User: What is the target, and where does the binder sit?

Advisor: It is SecB, a protein-export chaperone from Enterobacterales. An 86-residue minibinder lays its second and third helices against a helical stretch of SecB and a neighbouring loop. All structures and binding changes here are a model's predictions, not observations.

User: Here are the sequences.

Target: MNVTIIAKKVTKLEFTELLKGEIEQDSQVNINIGSDIFANSQNKKLFRIKYPVTLTIRDIIRVSIYYEFDFATDEEITPDILDSDLVKIKAPSLAYPYIKLYLENIIAISGYPNVNIPFIDFYDTPLNLKPKK

Starting binder: GLDELIRRLYALLARLQAFLNSIPDSNPELKKKAERWMRNVELSIDQLEEIKEMKPGPDREERLEARESIGEDLIDYVEKEMAANQ

Structure prediction before any mutation:
Amino acid sequence: MNVTIIAKKVTKLEFTELLKGEIEQDSQVNINIGSDIFANSQNKKLFRIKYPVTLTIRDIIRVSIYYEFDFATDEEITPDILDSDLVKIKAPSLAYPYIKLYLENIIAISGYPNVNIPFIDFYDTPLNLKPKK
Amino acid sequence: GLDELIRRLYALLARLQAFLNSIPDSNPELKKKAERWMRNVELSIDQLEEIKEMKPGPDREERLEARESIGEDLIDYVEKEMAANQ
């Protein structure tokens, strides 16, 4: 199944400076990525994923965003496909470069030290799907 | 640039194939890792090749910037992992 990004936008940005010791974490950079999946009932070759992302740079900042991606496929999507490697592996593999770029850019233009957000191998660690609230 | 990054990724894919061929059947975990690394490299190549076909413009520039950044990180990641497992 071929999948492409046809639109993307950030719909929420929270940027918070952290005090020293305010958050305990082992690594200098920590990123947490959620996933909220929305089928399109009008067009079964379209779906949307909202990625809630929280990036924490130890003793410096926490950045939280909602990055929404509209995807198009060359085959119709069934409910079973939406709970599969398509949304756990392929979609986040396509979206992550934009998430990484956005976060690194917003940090740099906000006057903080440059950071490299690490590569994520979603084929090794598929994105866990969490229940909606 | 774009063409040079694609060349580097194709070269990495060839090295990964040789690396994968050298892994004994007694180490299936490392074989699975190498296969996943190859899928990531193939995805990166596919995405960069798609950018080559895009019309010049802001959308192409943004997509290229994102894909060049992740492509460099991927090369570094895979090279380190191969070296650590030789």

The first trial swaps Glu62→Ala and Ala66→Trp in the binder's third helix. Glu62 forms a salt bridge with target Lys8, and Ala66 nestles against target Pro97, Tyr98 and Leu101. True or false: predicted binding changes very little.

Advisor: False; it deteriorates sharply, and no reliable pose emerges. Tryptophan may be too large, or the lost bridge may matter; the pair cannot separate these. The starting design remains the running best.

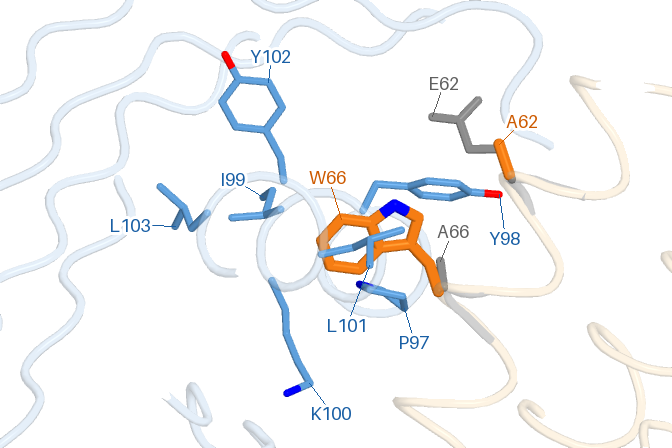
Ala66→Trp and Glu62→Ala, overlaid on the starting pose near target Pro97, Tyr98 and Leu101, with old side chains gray, new ones orange and target residues blue. Throughout, dashed lines are the polar contacts of just the one model drawn; the text goes by what most predictions agree on, which may be fewer bonds.

User: Leu43, on the second helix, touches target Ser93, and Asp73, on the third, pairs with target Lys100. Is the Leu43→Val, Asp73→Val variant predicted to bind less or more avidly?

Advisor: Much less avidly, with no trustworthy pose. Valine shortens one side chain, removes the other's charge and suits helices poorly; any of these could contribute.

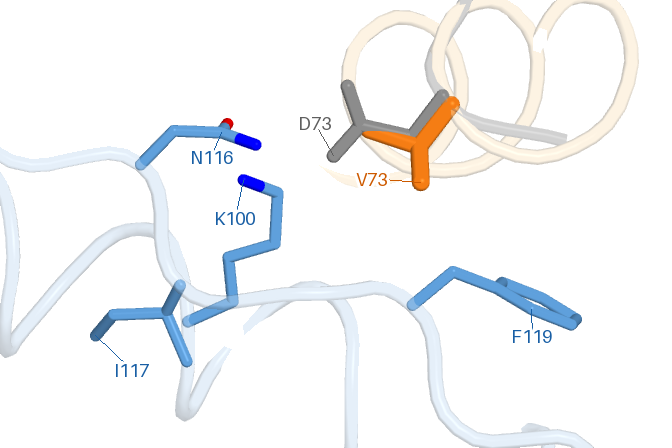
Asp73→Val, overlaid on the starting pose near target Lys100 and Phe119.

User: Third-helix Ile70 lies against target Tyr96, Pro97, Lys100 and Phe119. Classify predicted binding after Ile70→Met as increased, decreased or unchanged.

Advisor: Increased, so Met70 is carried forward. It keeps those contacts except Lys100. Elsewhere, binder Asp59 pairs with target Lys8, which binder Arg63 also approaches, and binder Arg67 hydrogen-bonds to the target's Leu94 backbone. Flexible methionine may let the helix settle differently.

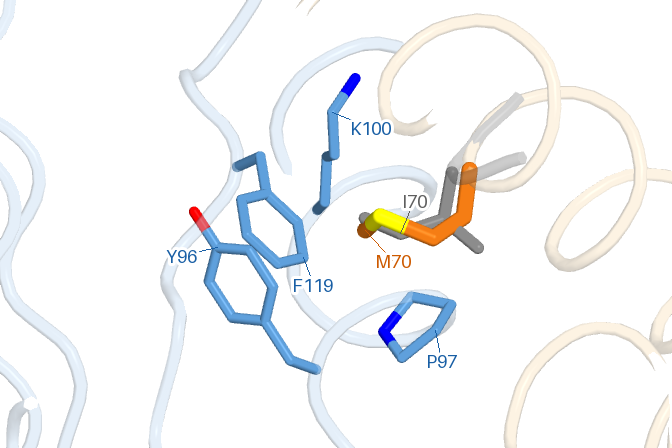
Ile70→Met beside target Tyr96, Pro97, Lys100 and Phe119.

User: True or false: Ala66→Ile, at the position facing target Pro97, Tyr98 and Leu101, leaves predicted binding much like the running best's.

Advisor: False; it falls steeply, and the binder cannot be placed with confidence. A branched side chain probably lacks room here, which would also fit the tryptophan result.

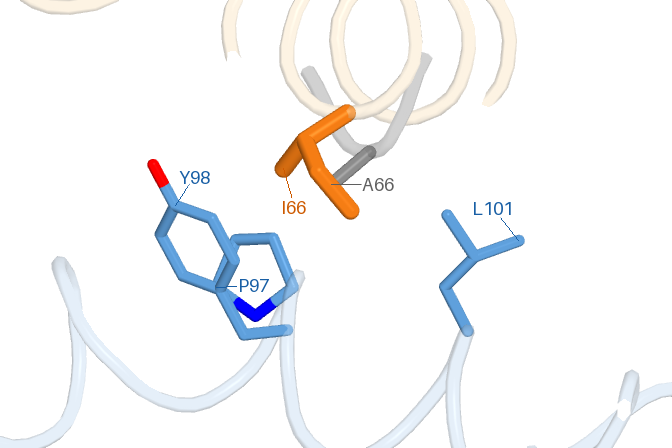
Ala66→Ile beside target Pro97, Tyr98 and Leu101.

User: Arg67 touches target Pro97 as well as bonding to the Leu94 backbone. Is Arg67→Glu expected to bind less or more avidly?

Advisor: About equally, so arginine stays. Glutamate keeps the Pro97 contact but loses the hydrogen bond, and binder Asp59 parts from target Lys8. Neither bond, nor positive charge here, appears essential.

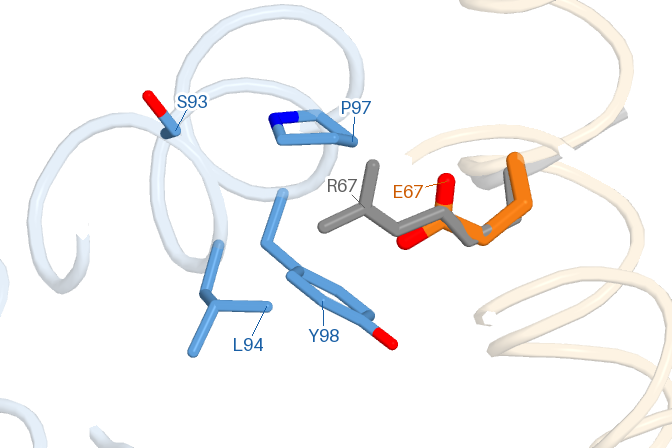
Arg67→Glu beside target Ser93, Leu94, Pro97 and Tyr98.

User: Glu62 bridges to target Lys8, and third-helix Leu74 touches target Phe119. Classify the predicted effect of Glu62→Lys with Leu74→Met.

Advisor: Binding is greatly decreased, with no dependable pose. Lysine facing lysine would plausibly repel, though the methionine may share responsibility.

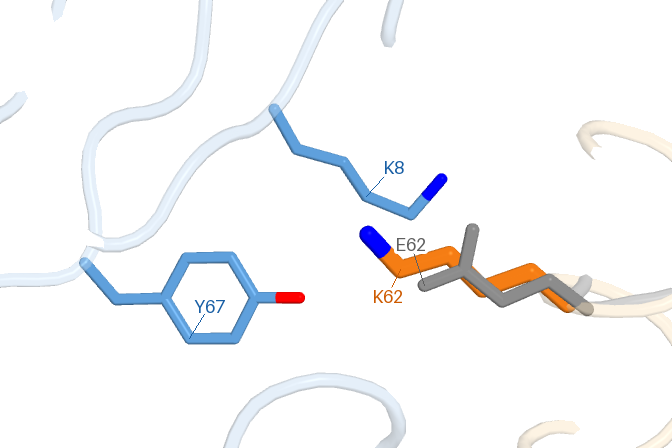
Glu62→Lys, overlaid on the earlier pose near target Lys8 and Tyr67.

User: Arg67 still meets target Pro97 and the Leu94 backbone. True or false: Arg67→Tyr changes predicted binding very little.

Advisor: False; it improves, and Tyr67 joins the running best. It keeps both contacts and adds target Tyr98, while binder Leu43 reaches target Lys90 and the Asp59 bridge disappears. The ring probably covers this nonpolar patch better.

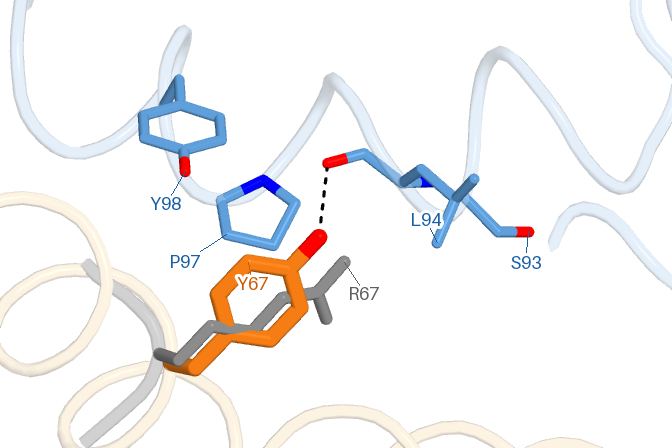
Arg67→Tyr beside target Leu94, Pro97 and Tyr98.

User: Leu43 now touches target Lys90 and Ser93. Is Leu43→Ala predicted to bind less or more avidly?

Advisor: Far less avidly. Alanine makes no lasting contact, and binder Asn40 and Gln47 let go of target Tyr123 and Leu94, respectively. Leucine's reach seems to seat the second helix.

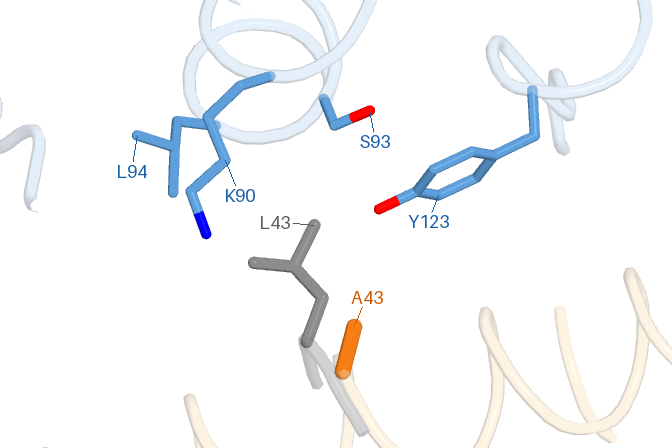
Leu43→Ala beside target Lys90, Ser93, Leu94 and Tyr123.

User: On that helix, Arg39 touches target Tyr123, while Asn40 touches target Phe119 and Tyr123 and hydrogen-bonds to Asp121. Classify the predicted effect of Arg39→Gln with Asn40→Phe.

Advisor: Binding is decreased. Gln39 hydrogen-bonds to Tyr123, and Phe40 touches all three of asparagine's partners but cannot make its hydrogen bond. Binder Tyr77 picks up a bond to Asp121, yet covering that carboxylate with a nonpolar ring may still be costly.

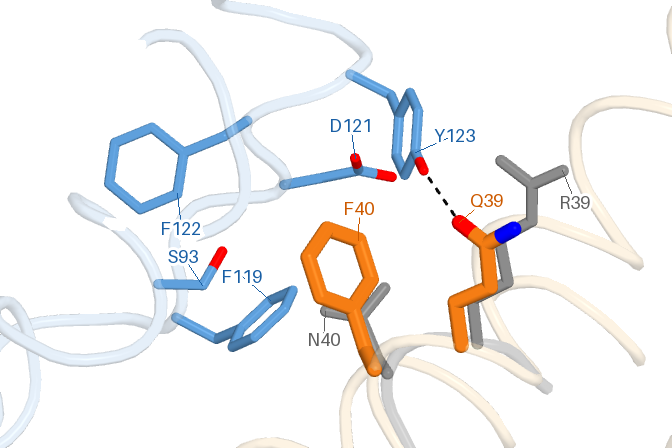
Asn40→Phe and Arg39→Gln beside target Phe119, Asp121 and Tyr123.

User: Asp73 forms a salt bridge with target Lys100. True or false: Asp73→Trp makes little difference to predicted binding.

Advisor: False; it deteriorates greatly. Tryptophan touches target Lys100, Pro118 and Phe119 and hydrogen-bonds to Asn116, but the binder shifts, and its Asn40, Leu43 and Tyr77 lose contacts. Bulk seems a poor substitute for the charge pair.

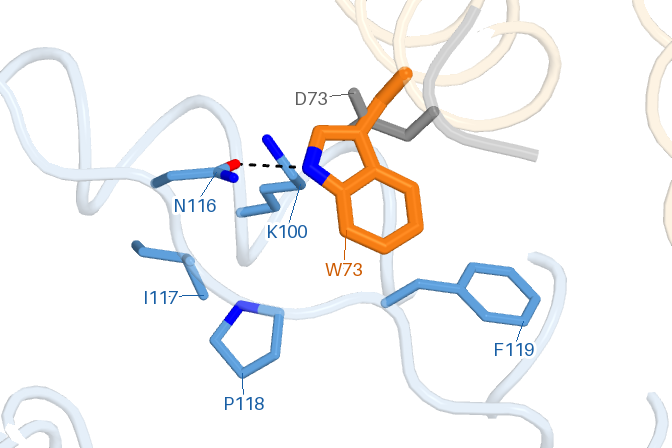
Asp73→Trp beside target Lys100, Asn116, Pro118 and Phe119.

User: Asn40 meets target Phe119, Asp121 and Tyr123; binder Tyr67 meets target Leu94, Pro97 and Tyr98. Is Asn40→Tyr with Tyr67→Lys expected to bind less or more avidly?

Advisor: Much less avidly, with the pose left uncertain. This again puts a ring at position 40, which may crowd the target's loop, but Lys67 could also contribute.

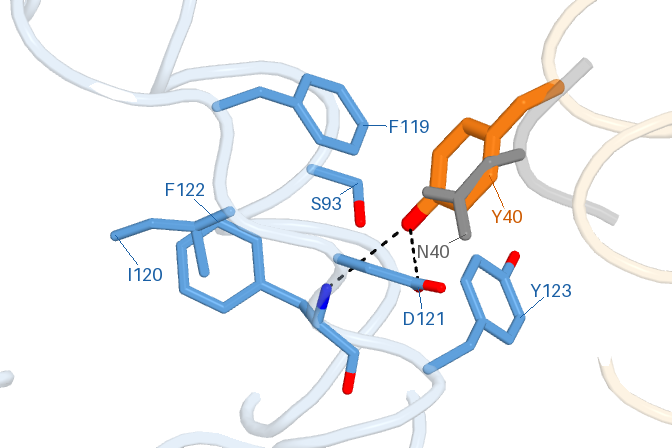
Asn40→Tyr beside target Phe119, Asp121 and Tyr123.

User: In the running best, Arg39 touches target Tyr123, and Met70 touches target Tyr96, Pro97, Lys100 and Phe119. Classify the predicted effect of Arg39→Gln with Met70→Phe.

Advisor: Binding is essentially unchanged, and neither is kept. Gln39 still meets Tyr123, while Phe70 retains only Pro97 and Phe119. Glutamine looks tolerable, which points toward Phe40 as the cause of the earlier decline.

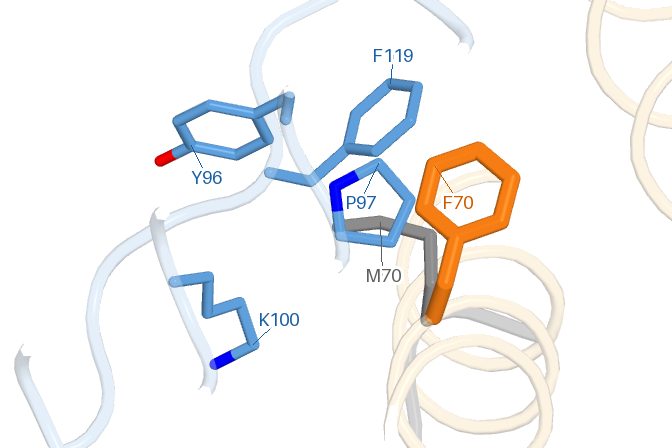
Met70→Phe beside target Tyr96, Pro97, Lys100 and Phe119.

User: Third-helix Tyr77 rests on target Phe119. True or false: Tyr77→Phe changes predicted binding very little.

Advisor: True, so tyrosine stays. Phenylalanine makes the same contact, suggesting the hydroxyl adds little in this design.

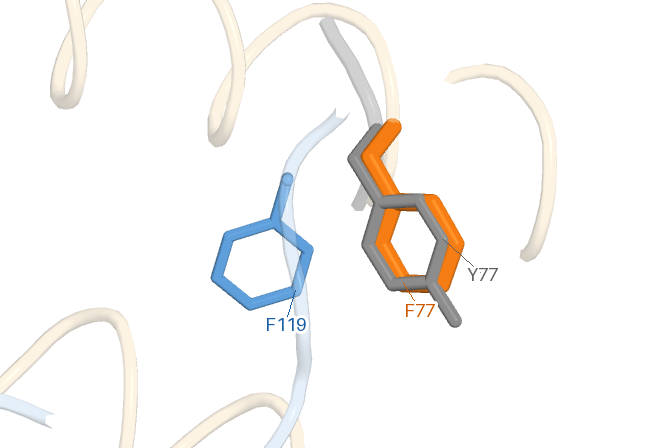
Tyr77→Phe beside target Phe119.

User: Leu74 also rests on target Phe119. Is Leu74→Tyr predicted to bind less or more avidly?

Advisor: Far less avidly. Tyrosine still touches Phe119, but binder Leu43 loses target Lys90 and binder Arg63 loses target Tyr98. The larger side chain may nudge both helices out of place.

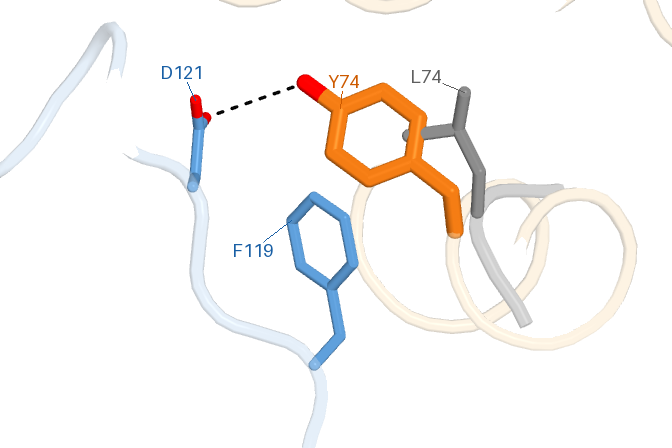
Leu74→Tyr beside target Phe119 and Asp121.

User: Ser44, on the second helix, has no persistent target contact. Classify the predicted effect of Ser44→Arg.

Advisor: Binding is greatly decreased. Arginine hydrogen-bonds to the target's Ser93 backbone, but binder Leu43 trades target Lys90 and Ser93 for Tyr123, and binder Asn40 loses target Phe119. The long side chain probably displaces its neighbours.

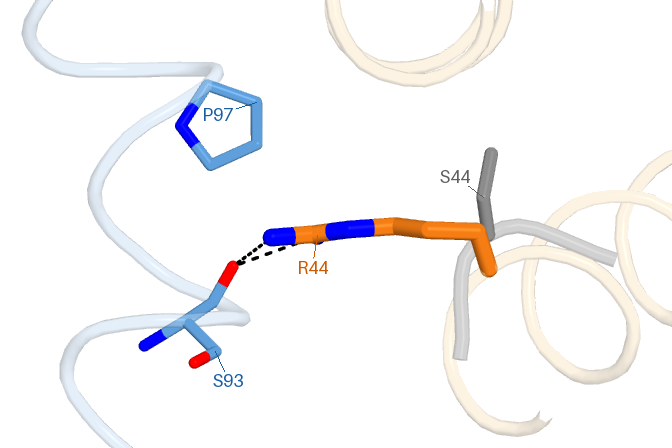
Ser44→Arg beside target Ser93 and Pro97.

User: Arg63 leans on target Tyr98, while Glu81 makes no regular target contact; both are on the third helix. True or false: Arg63→Ala with Glu81→Lys changes predicted binding very little.

Advisor: False; it improves, and both swaps are carried forward. Ala63 only grazes Tyr98, and Lys81 has no steady partner. Binder Leu43 gains target Leu94 and binder Tyr77 hydrogen-bonds to target Asp121, while binder Arg36 loses its bridge to target Asp124. These contacts do not clearly explain the gain or assign it to either swap.

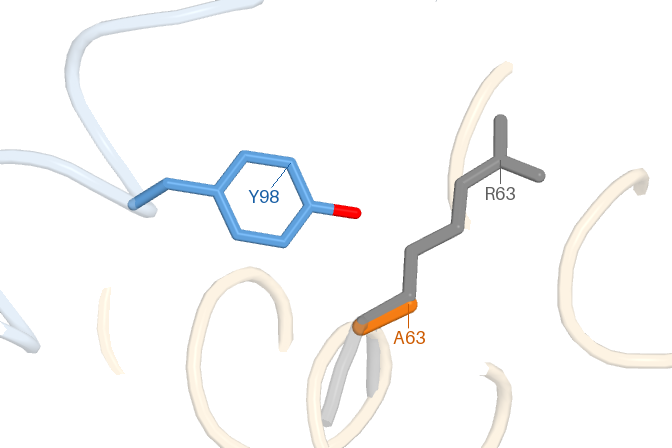
Arg63→Ala beside target Tyr98.

User: Met70 sits against target Tyr96, Pro97, Lys100 and Phe119. Is the reversal Met70→Ile expected to bind less or more avidly?

Advisor: About equally, so methionine stays. Isoleucine keeps all but Lys100. Methionine's earlier advantage apparently depends on the surrounding sequence.

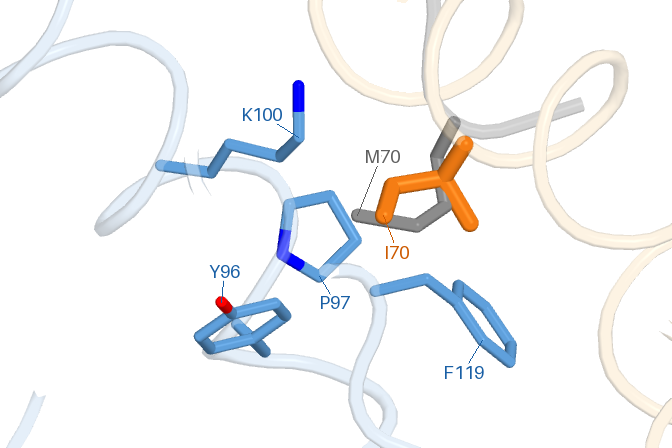
Met70→Ile beside target Tyr96, Pro97, Lys100 and Phe119.

User: Met70 has those same partners, and binder Tyr67 meets target Leu94, Pro97 and Tyr98. Classify the predicted effect of Tyr67→Gly with Met70→Gln.

Advisor: Binding is roughly unchanged, and neither is kept. Glycine has no stable contact, and glutamine holds only Pro97 and Phe119. A new hydrogen bond from binder Gln47 to the target's Leu94 backbone may compensate, but the contacts do not fully explain such tolerance.

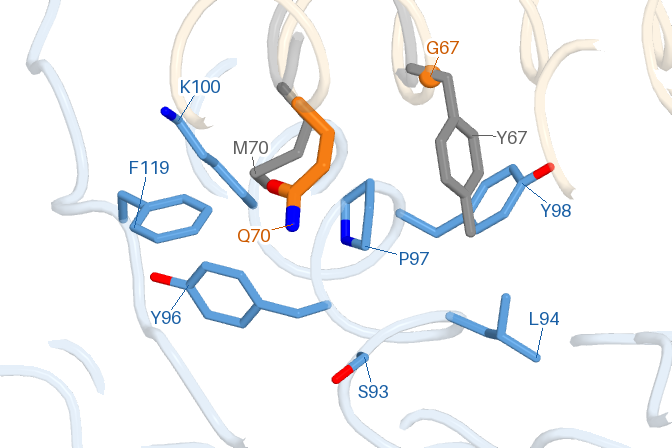
Met70→Gln and Tyr67→Gly beside target Leu94, Pro97, Tyr98 and Phe119.

User: Ala63 skims target Tyr98, and nearby Glu65 touches target Leu101. True or false: Ala63→Arg with Glu65→Lys changes predicted binding very little.

Advisor: True, so the running best stands. Arg63 regains Tyr98, and Lys65 still touches Leu101, probably through its carbon chain. That hints that Lys81 mattered more than Ala63 earlier, though the extra swap leaves this uncertain.

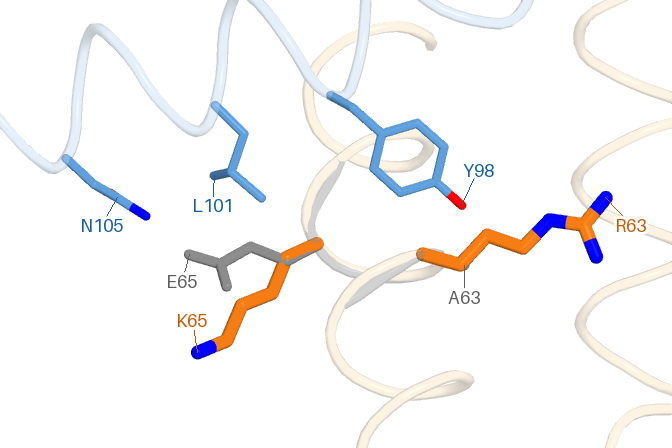
Glu65→Lys and Ala63→Arg beside target Tyr98, Leu101 and Asn105.

User: Which design is best overall?

Advisor: The one carrying Arg63→Ala, Arg67→Tyr, Ile70→Met and Glu81→Lys. It is predicted to bind far better than the start, with a confidently modelled interface.

Final binder: GLDELIRRLYALLARLQAFLNSIPDSNPELKKKAERWMRNVELSIDQLEEIKEMKPGPDREEALEAYESMGEDLIDYVEKKMAANQ

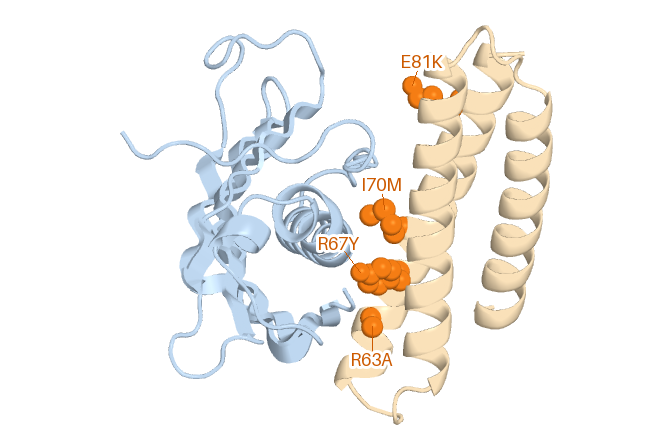
The whole final complex, with the target pale blue, the binder pale orange and side chains that differ from the start as orange spheres.

User: What does this target want from a binder?

Advisor: The predictions favor a close fit along both helices. On the binder's third helix, that means small Ala66 against target Pro97, Tyr98 and Leu101, with Leu74 and an aromatic residue at 77 on target Phe119. Acidic Asp73 and Glu62 suit target Lys100 and Lys8, although Glu62 is only ever changed alongside another swap. On the second helix, they favor Leu43 reaching target Ser93 and Leu94, polar Asn40 bonding to target Asp121, and a small residue at 44.

Binder Tyr67 and Met70 each bring a predicted gain around target Pro97, yet both positions accept other side chains, as 39, 63 and 65 seem to. Lys81 belongs to a favored pair of swaps without an evident contact.

The predictions argue against enlarging binder positions 44, 66, 73 or 74, shortening Leu43, losing either acidic partner and, probably, placing a ring at 40. A new contact is no gain when it unseats the existing ones.